Q: The target is right origin-binding protein: MMQEEIIHSLTQWINQNLGKQLSIDEVAAKSGYSKWHLQRMFRAVTQQTLGDYIRERRLEMAADALCKTRRPVFDIALQFGYDSQQTFSRVFRRQFDQTPTAYRQAMRSQILRGSSAPRHESARGERHTPLASGIL

The starting nanobody, numbered sequentially, is: EVQLVESGGGLVQPGGSLTLSCAASGFTIRLYSMAWYRQAPGKKRELVAGILFFDSTLYDDSVKGRFTISRDNAKNSVYLQMNSLRAEDTAVYYCARFRFSILRPANGVWGQGTLVTVSS

The predicted pose of the binder on its target:
Amino acid sequence: MMQEEIIHSLTQWINQNLGKQLSIDEVAAKSGYSKWHLQRMFRAVTQQTLGDYIRERRLEMAADALCKTRRPVFDIALQFGYDSQQTFSRVFRRQFDQTPTAYRQAMRSQILRGSSAPRHESARGERHTPLASGIL
Amino acid sequence: EVQLVESGGGLVQPGGSLTLSCAASGFTIRLYSMAWYRQAPGKKRELVAGILFFDSTLYDDSVKGRFTISRDNAKNSVYLQMNSLRAEDTAVYYCARFRFSILRPANGVWGQGTLVTVSS
């Protein structure tokens, strides 16, 4: 379906731009649709609000950081816009069924057991990864 | 209708290689974490390899260095390259889709499986 393809393409763009603040206005401008029409289309195709989608994907980025780095959980929480580790842990657990610390431990055990070192694909072309490092 | 269809299983000699394929339909694999699990007779289904939302990969220790998971977003497919196969790799191999954590089998959407037998 054409509408479904548009929304799926938009979600890929969103995923590539999660390192910066994304307002509904910015996403609408990228899509070429009015804010109102975009939100209706997005909900119809994805069964969730645009805001919920962005929040879930940012938590996925946080989960990735937990697996790939040894950064303190608090620093990761701040990077993704949480004012406290307590709030981050509660929201993370709701999505991943584990606290950030437990998730890191479980996933790093699997990664250390099976991962080959140089898998940071595109490390050199890791390009357009967003980045607003900072609070984001 | 979300579907995952595994293929590429078969009988192979120890030391041999197989490539398993998992064709997905009804959803876009790029938006999910994907994993291969396996179940040997009399054992619980266990994680073999995973490829996470942002393309990080992980492997069970028993297959490290021998198996490689990958995906082809254009073909909406996930692969498991299996090299240096051993008798203990004999199992039914399942492809699974996970919204978030691949460590929660109950949360997966599963294919029907493909049998791999490693035997002289």

A: All structures and outcomes here are computed predictions, so real binding may differ.

Q: Assess whether F53Y/F54R damages binding to the target.

A: It does; predicted binding suffers. In the binder's CDR2, F53 rests against target N15, R57 and E60, and F54 against E60, M61 and D64. Both replacements are more polar, but the variant cannot be placed reliably, and neither mutation can be blamed alone.

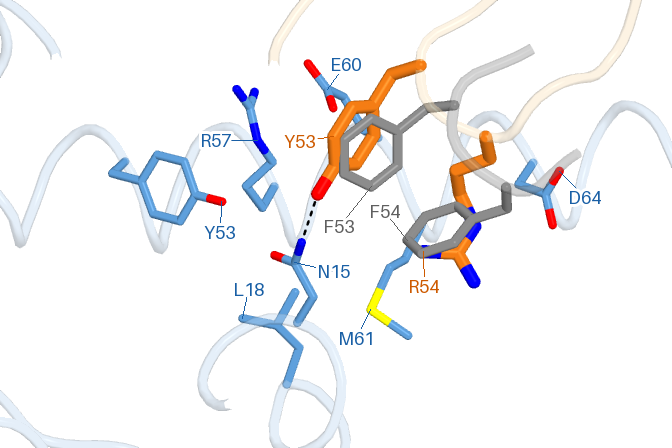
F53Y/F54R near target N15, R57, E60 and D64, with old side chains gray, new ones orange and target residues blue. Dashes in these pictures mark polar contacts in a single prediction; the description keeps to bonds found in a majority of the models.

Q: Does I102N weaken or strengthen association with the target?

A: It is predicted to strengthen it, and this variant becomes the working design. The CDR3 isoleucine has no consistent partner, whereas asparagine meets target F96. The binder also repositions, bringing its T28 and L31 to target H8 and T11 while losing some other contacts, so the benefit may not be purely local.

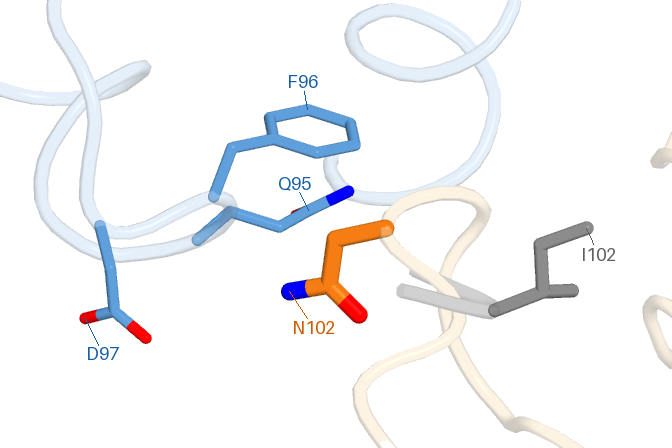
I102N beside target Q95, F96 and D97.

Q: What's R30W/S56L likely to do to binding?

A: Likely enhance it greatly, so both mutations are kept. In CDR1, R30 touches target Q12, while tryptophan lies along helical I7, H8 and T11. In CDR2, serine's hydrogen bonds to target D64 and K68 give way to leucine packing against C67, K68 and I111. Burying more nonpolar surface plausibly outweighs the contacts that binder T28 and L31 lose, though the credit cannot be divided.

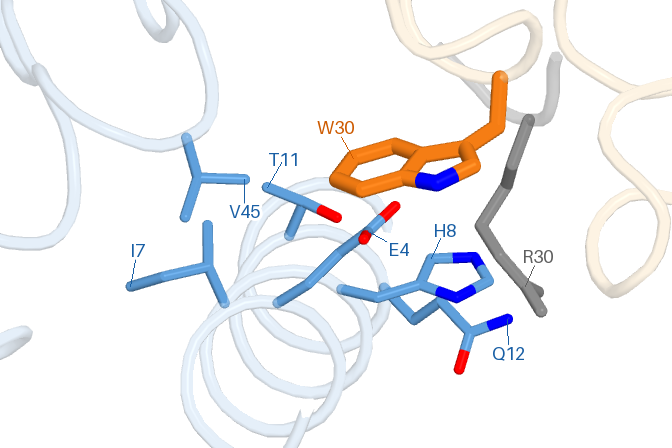
R30W beside target I7, H8, T11 and Q12.

Q: Does T57L disrupt association with the target?

A: No, modelled association is essentially unaffected. This CDR2 threonine only grazes target I111, and leucine reaches target R119 in a shifted pose. The new contact brings no evident advantage, so T57 stays.

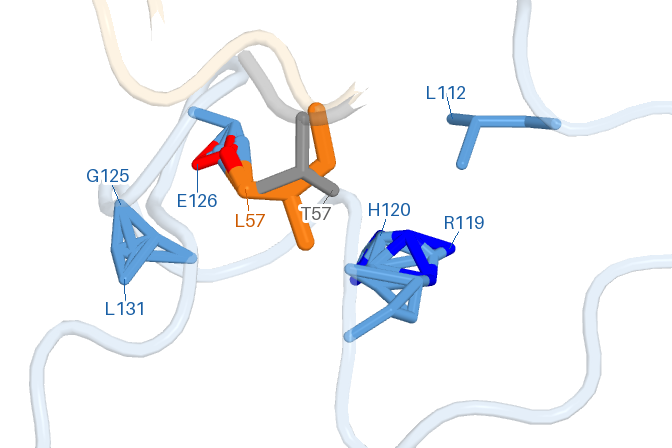
T57L near target L112 and R119.

Q: Describe the change in predicted affinity resulting from L52D/R99N.

A: Predicted affinity falls sharply, and neither mutation is kept. Binder R99, in CDR3, forms a salt bridge with target E56, which neutral asparagine cannot replace. Binder L52 brushes target Y103 and M107, where a charge may be unwelcome. Either could matter, and the variant has no dependable pose to inspect.

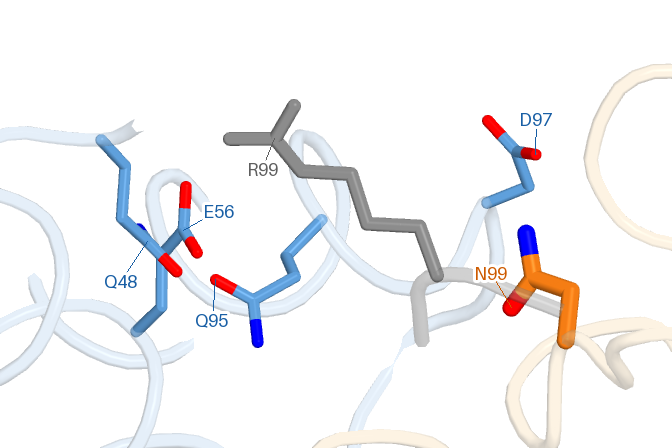
R99N overlaid on the earlier pose, near target E56 and Q95.

Q: Can you tell me whether L58Y improves or worsens binding?

A: It worsens predicted binding, so L58 stays. This CDR2 leucine nestles among target M107, Q110 and I111, while tyrosine retains only Q110. The larger, polar-tipped ring seems a poor fit for that mostly nonpolar patch.

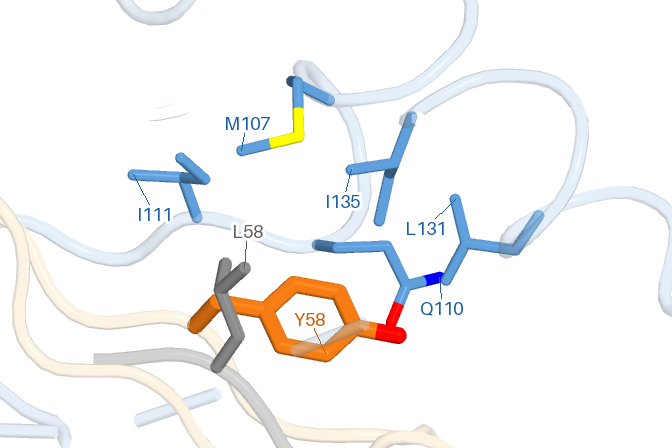
L58Y beside target M107, Q110 and I111.

Q: Assess whether Y59T damages binding.

A: It doesn't; predicted binding is stable. Although the binder shifts, both tyrosine and threonine at this CDR2 position only skim target Q110, leaving little contact to lose. The working design keeps Y59.

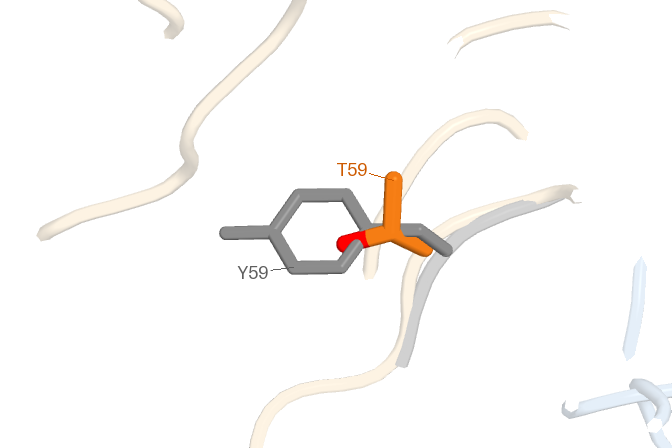
Y59T, with no target residue close enough to draw.

Q: Does F54I weaken or strengthen the association?

A: It is expected to weaken it severely, so F54 stays. The phenylalanine spans target N15, E60, M61 and D64, whereas isoleucine scarcely reaches N15. A flat ring can cover methionine and the carbon portions of polar side chains, which the shorter, branched residue apparently cannot manage here.

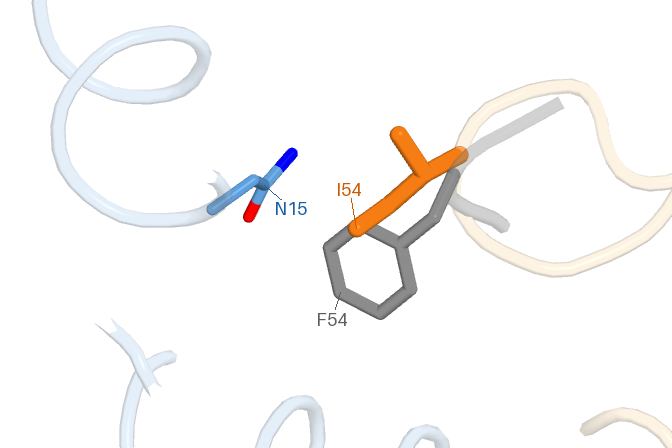
F54I near target N15.

Q: What's Y32N/F54Y likely to do to binding?

A: Likely diminish it greatly, and the pair is dropped. Binder Y54 still meets target E60, M61 and D64 and hydrogen-bonds to the R57 backbone, but loses N15. Binder L31 and L58 also lose their links to target R57 and M107. Position 32 has no stable target contact either way, though it might support CDR1, so the added hydroxyl at 54 is not necessarily responsible.

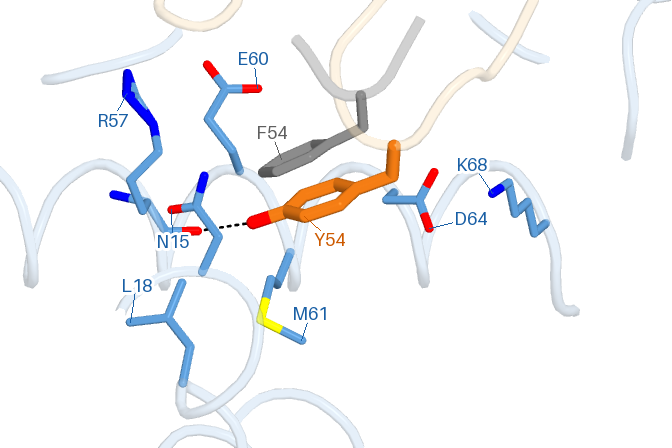
F54Y among target N15, R57, E60, M61 and D64.

Q: Does R104K disrupt the association?

A: No, predicted association is about the same, and R104 remains. This CDR3 arginine lightly touches target D97 and Q98, and lysine just D97. The swap preserves the charge at what looks like a peripheral position.

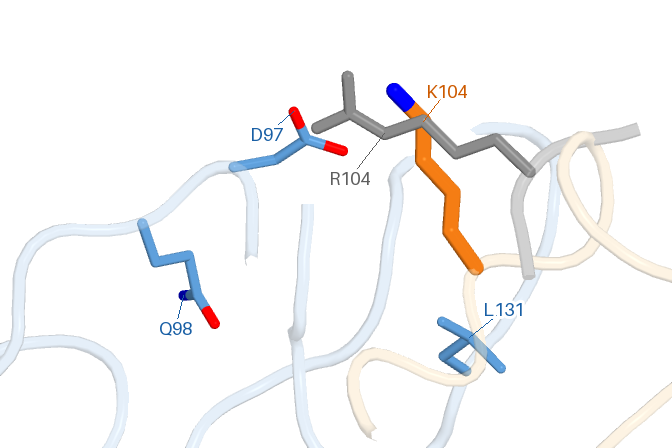
R104K near target D97 and Q98.

Q: Describe the change in predicted affinity from L56D/S101N.

A: Predicted affinity falls, so neither is adopted. Aspartate trades leucine's packing against target C67, K68 and I111 for a salt bridge to K68, but sits near the target's negatively charged D64. In CDR3, N101 preserves serine's hydrogen bonds to target E60 and Y103. Lost packing and repulsion at 56 are plausible causes, although the pair does not isolate them.

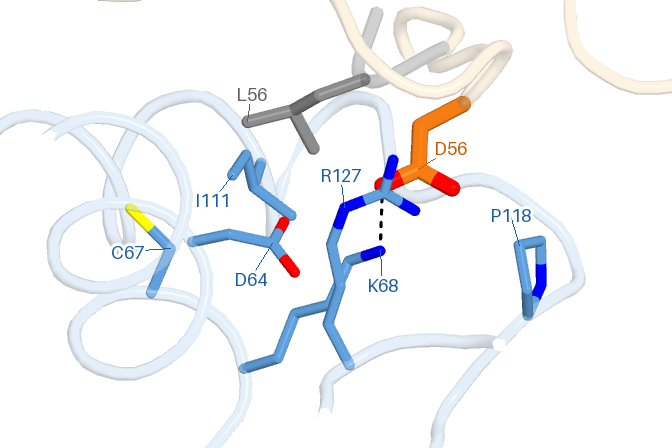
L56D beside target D64, C67, K68 and I111.

Q: Can you tell me whether F54W improves or worsens binding?

A: It worsens modelled binding substantially, and F54 is retained. Of phenylalanine's four packing partners, tryptophan keeps only target E60. Despite some new contacts elsewhere, binder L58 loses target M107 and binder S101 loses target Y103. The larger ring probably fits badly enough to displace its neighbours.

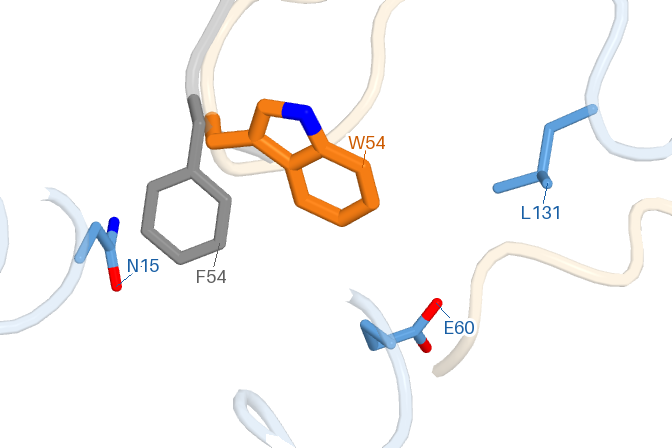
F54W near target N15 and E60.

Q: Assess whether T28L damages binding.

A: It doesn't; predicted binding improves, and L28 joins the working design. This CDR1 threonine makes only glancing contact with target E4 and V45, while leucine settles against E4. Its longer side chain presumably reaches the glutamate's carbon stem.

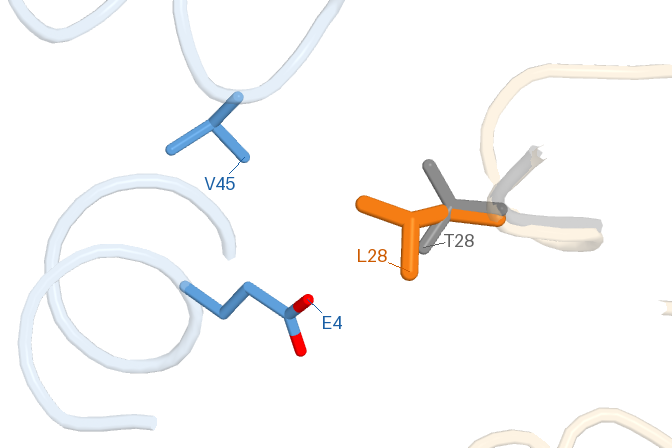
T28L near target E4 and V45.

Q: Does L31F weaken or strengthen the association?

A: It does neither in the prediction, so L31 stays. Both residues touch target T46 and hydrogen-bond through their backbone to target R57. Phenylalanine adds target T11 and Y53, but binder W30 rearranges its contacts and binder N107 loses its hydrogen bond to target D97. The gains and losses may cancel.

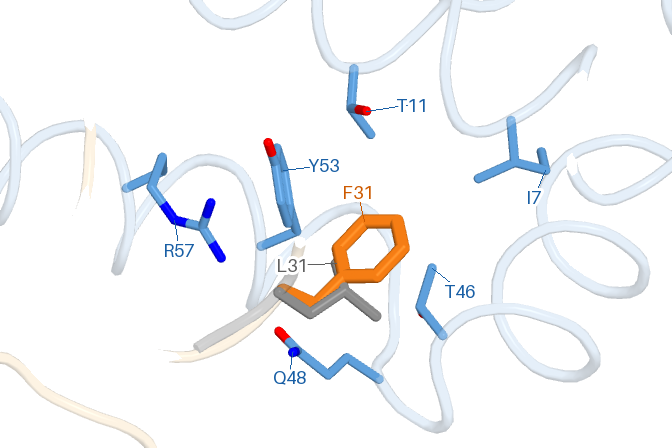
L31F among target T11, T46, Y53 and R57.

Q: What's N102I likely to do to binding?

A: Likely diminish it, so N102 is kept. In the working design, this asparagine touches target F96 and hydrogen-bonds to D97. Isoleucine does neither, and neighbouring binder S101 loses its hydrogen bonds to target E60 and Y103. Asparagine appears to hold this stretch of CDR3 in place.

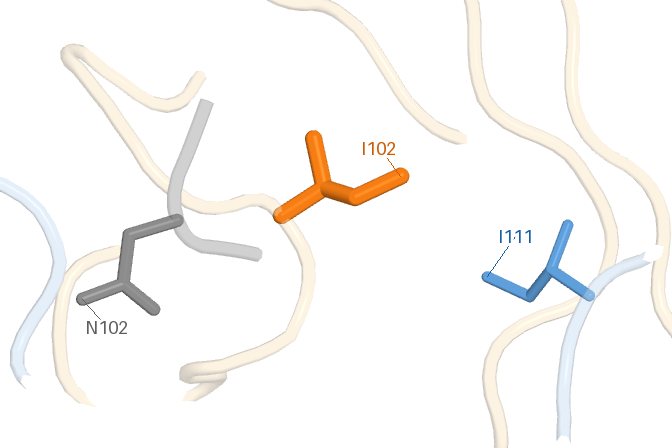
N102I with target I111 nearby.

Q: Does W30S disrupt the association?

A: Yes, predicted association is disrupted, and W30 stays. Serine hydrogen-bonds to target H8 but gives up tryptophan's coverage of I7, H8 and T11. This single mutation suggests that broad packing on that helix is worth more than a small polar contact.

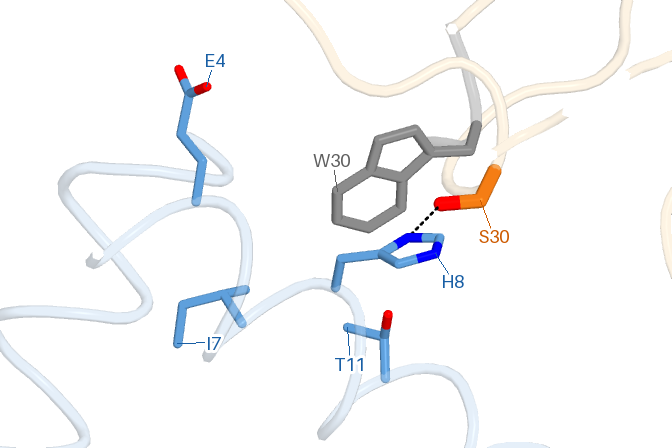
W30S beside target I7, H8 and T11.

Q: Describe the change in predicted affinity from Y59S/S101Y.

A: Predicted affinity falls steeply, and both are discarded. Binder Y59 now has a backbone hydrogen bond to target Q110 and leans on L112, while serine merely brushes I111. Binder Y101 reaches target M107 but forfeits the hydrogen bonds to E60 and Y103, and binder F54 and L56 lose some packing. Crowding at 101 could explain this, but the earlier tolerance of Y59T does not clear Y59S.

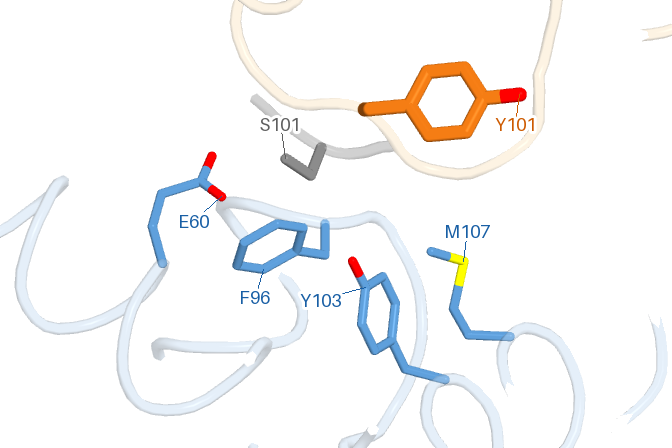
S101Y among target E60, F96, Y103 and M107.

Q: Which design ranks highest overall?

A: The one carrying T28L/R30W/S56L/I102N, which has a confidently modelled interface and is predicted to bind far better than the start: EVQLVESGGGLVQPGGSLTLSCAASGFLIWLYSMAWYRQAPGKKRELVAGILFFDLTLYDDSVKGRFTISRDNAKNSVYLQMNSLRAEDTAVYYCARFRFSNLRPANGVWGQGTLVTVSS

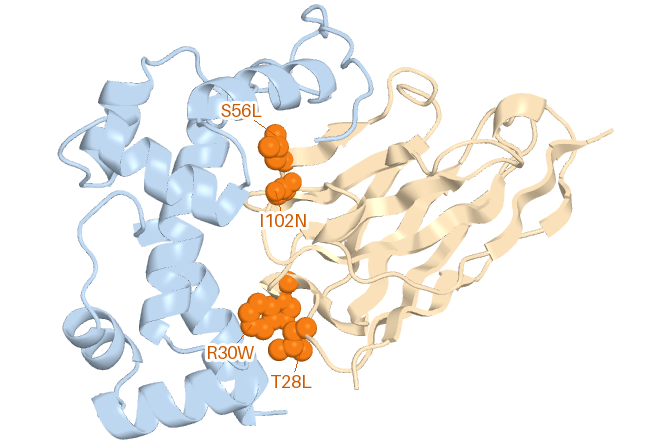
The final complex, with the target pale blue, the binder pale orange and the T28L/R30W/S56L/I102N side chains as orange spheres.

Q: What does this target want from a binder?

A: The predictions favor nonpolar packing from CDR1 and CDR2. In CDR1, that means leucine at 28 and a broad ring at 30 along the target helix bearing E4, I7, H8 and T11. In CDR2, it means phenylalanine at 54 against target N15, E60, M61 and D64, with leucines at 56 and 58 around target I111.

In CDR3 they favor polar partners, most clearly asparagine at 102 beside target F96 and D97. A small hydrogen-bonding residue at 101 and arginine at 99, facing target E60 and E56 respectively, also look worth keeping, though that evidence comes from paired mutations.

Binder positions 31, 57, 59 and 104 tolerate the single swaps tried, without gain. The predictions argue against reshaping F54, shrinking W30, putting tyrosine at 58 or returning 102 to isoleucine, and more tentatively against an acidic residue at 56 or a bulky one at 101.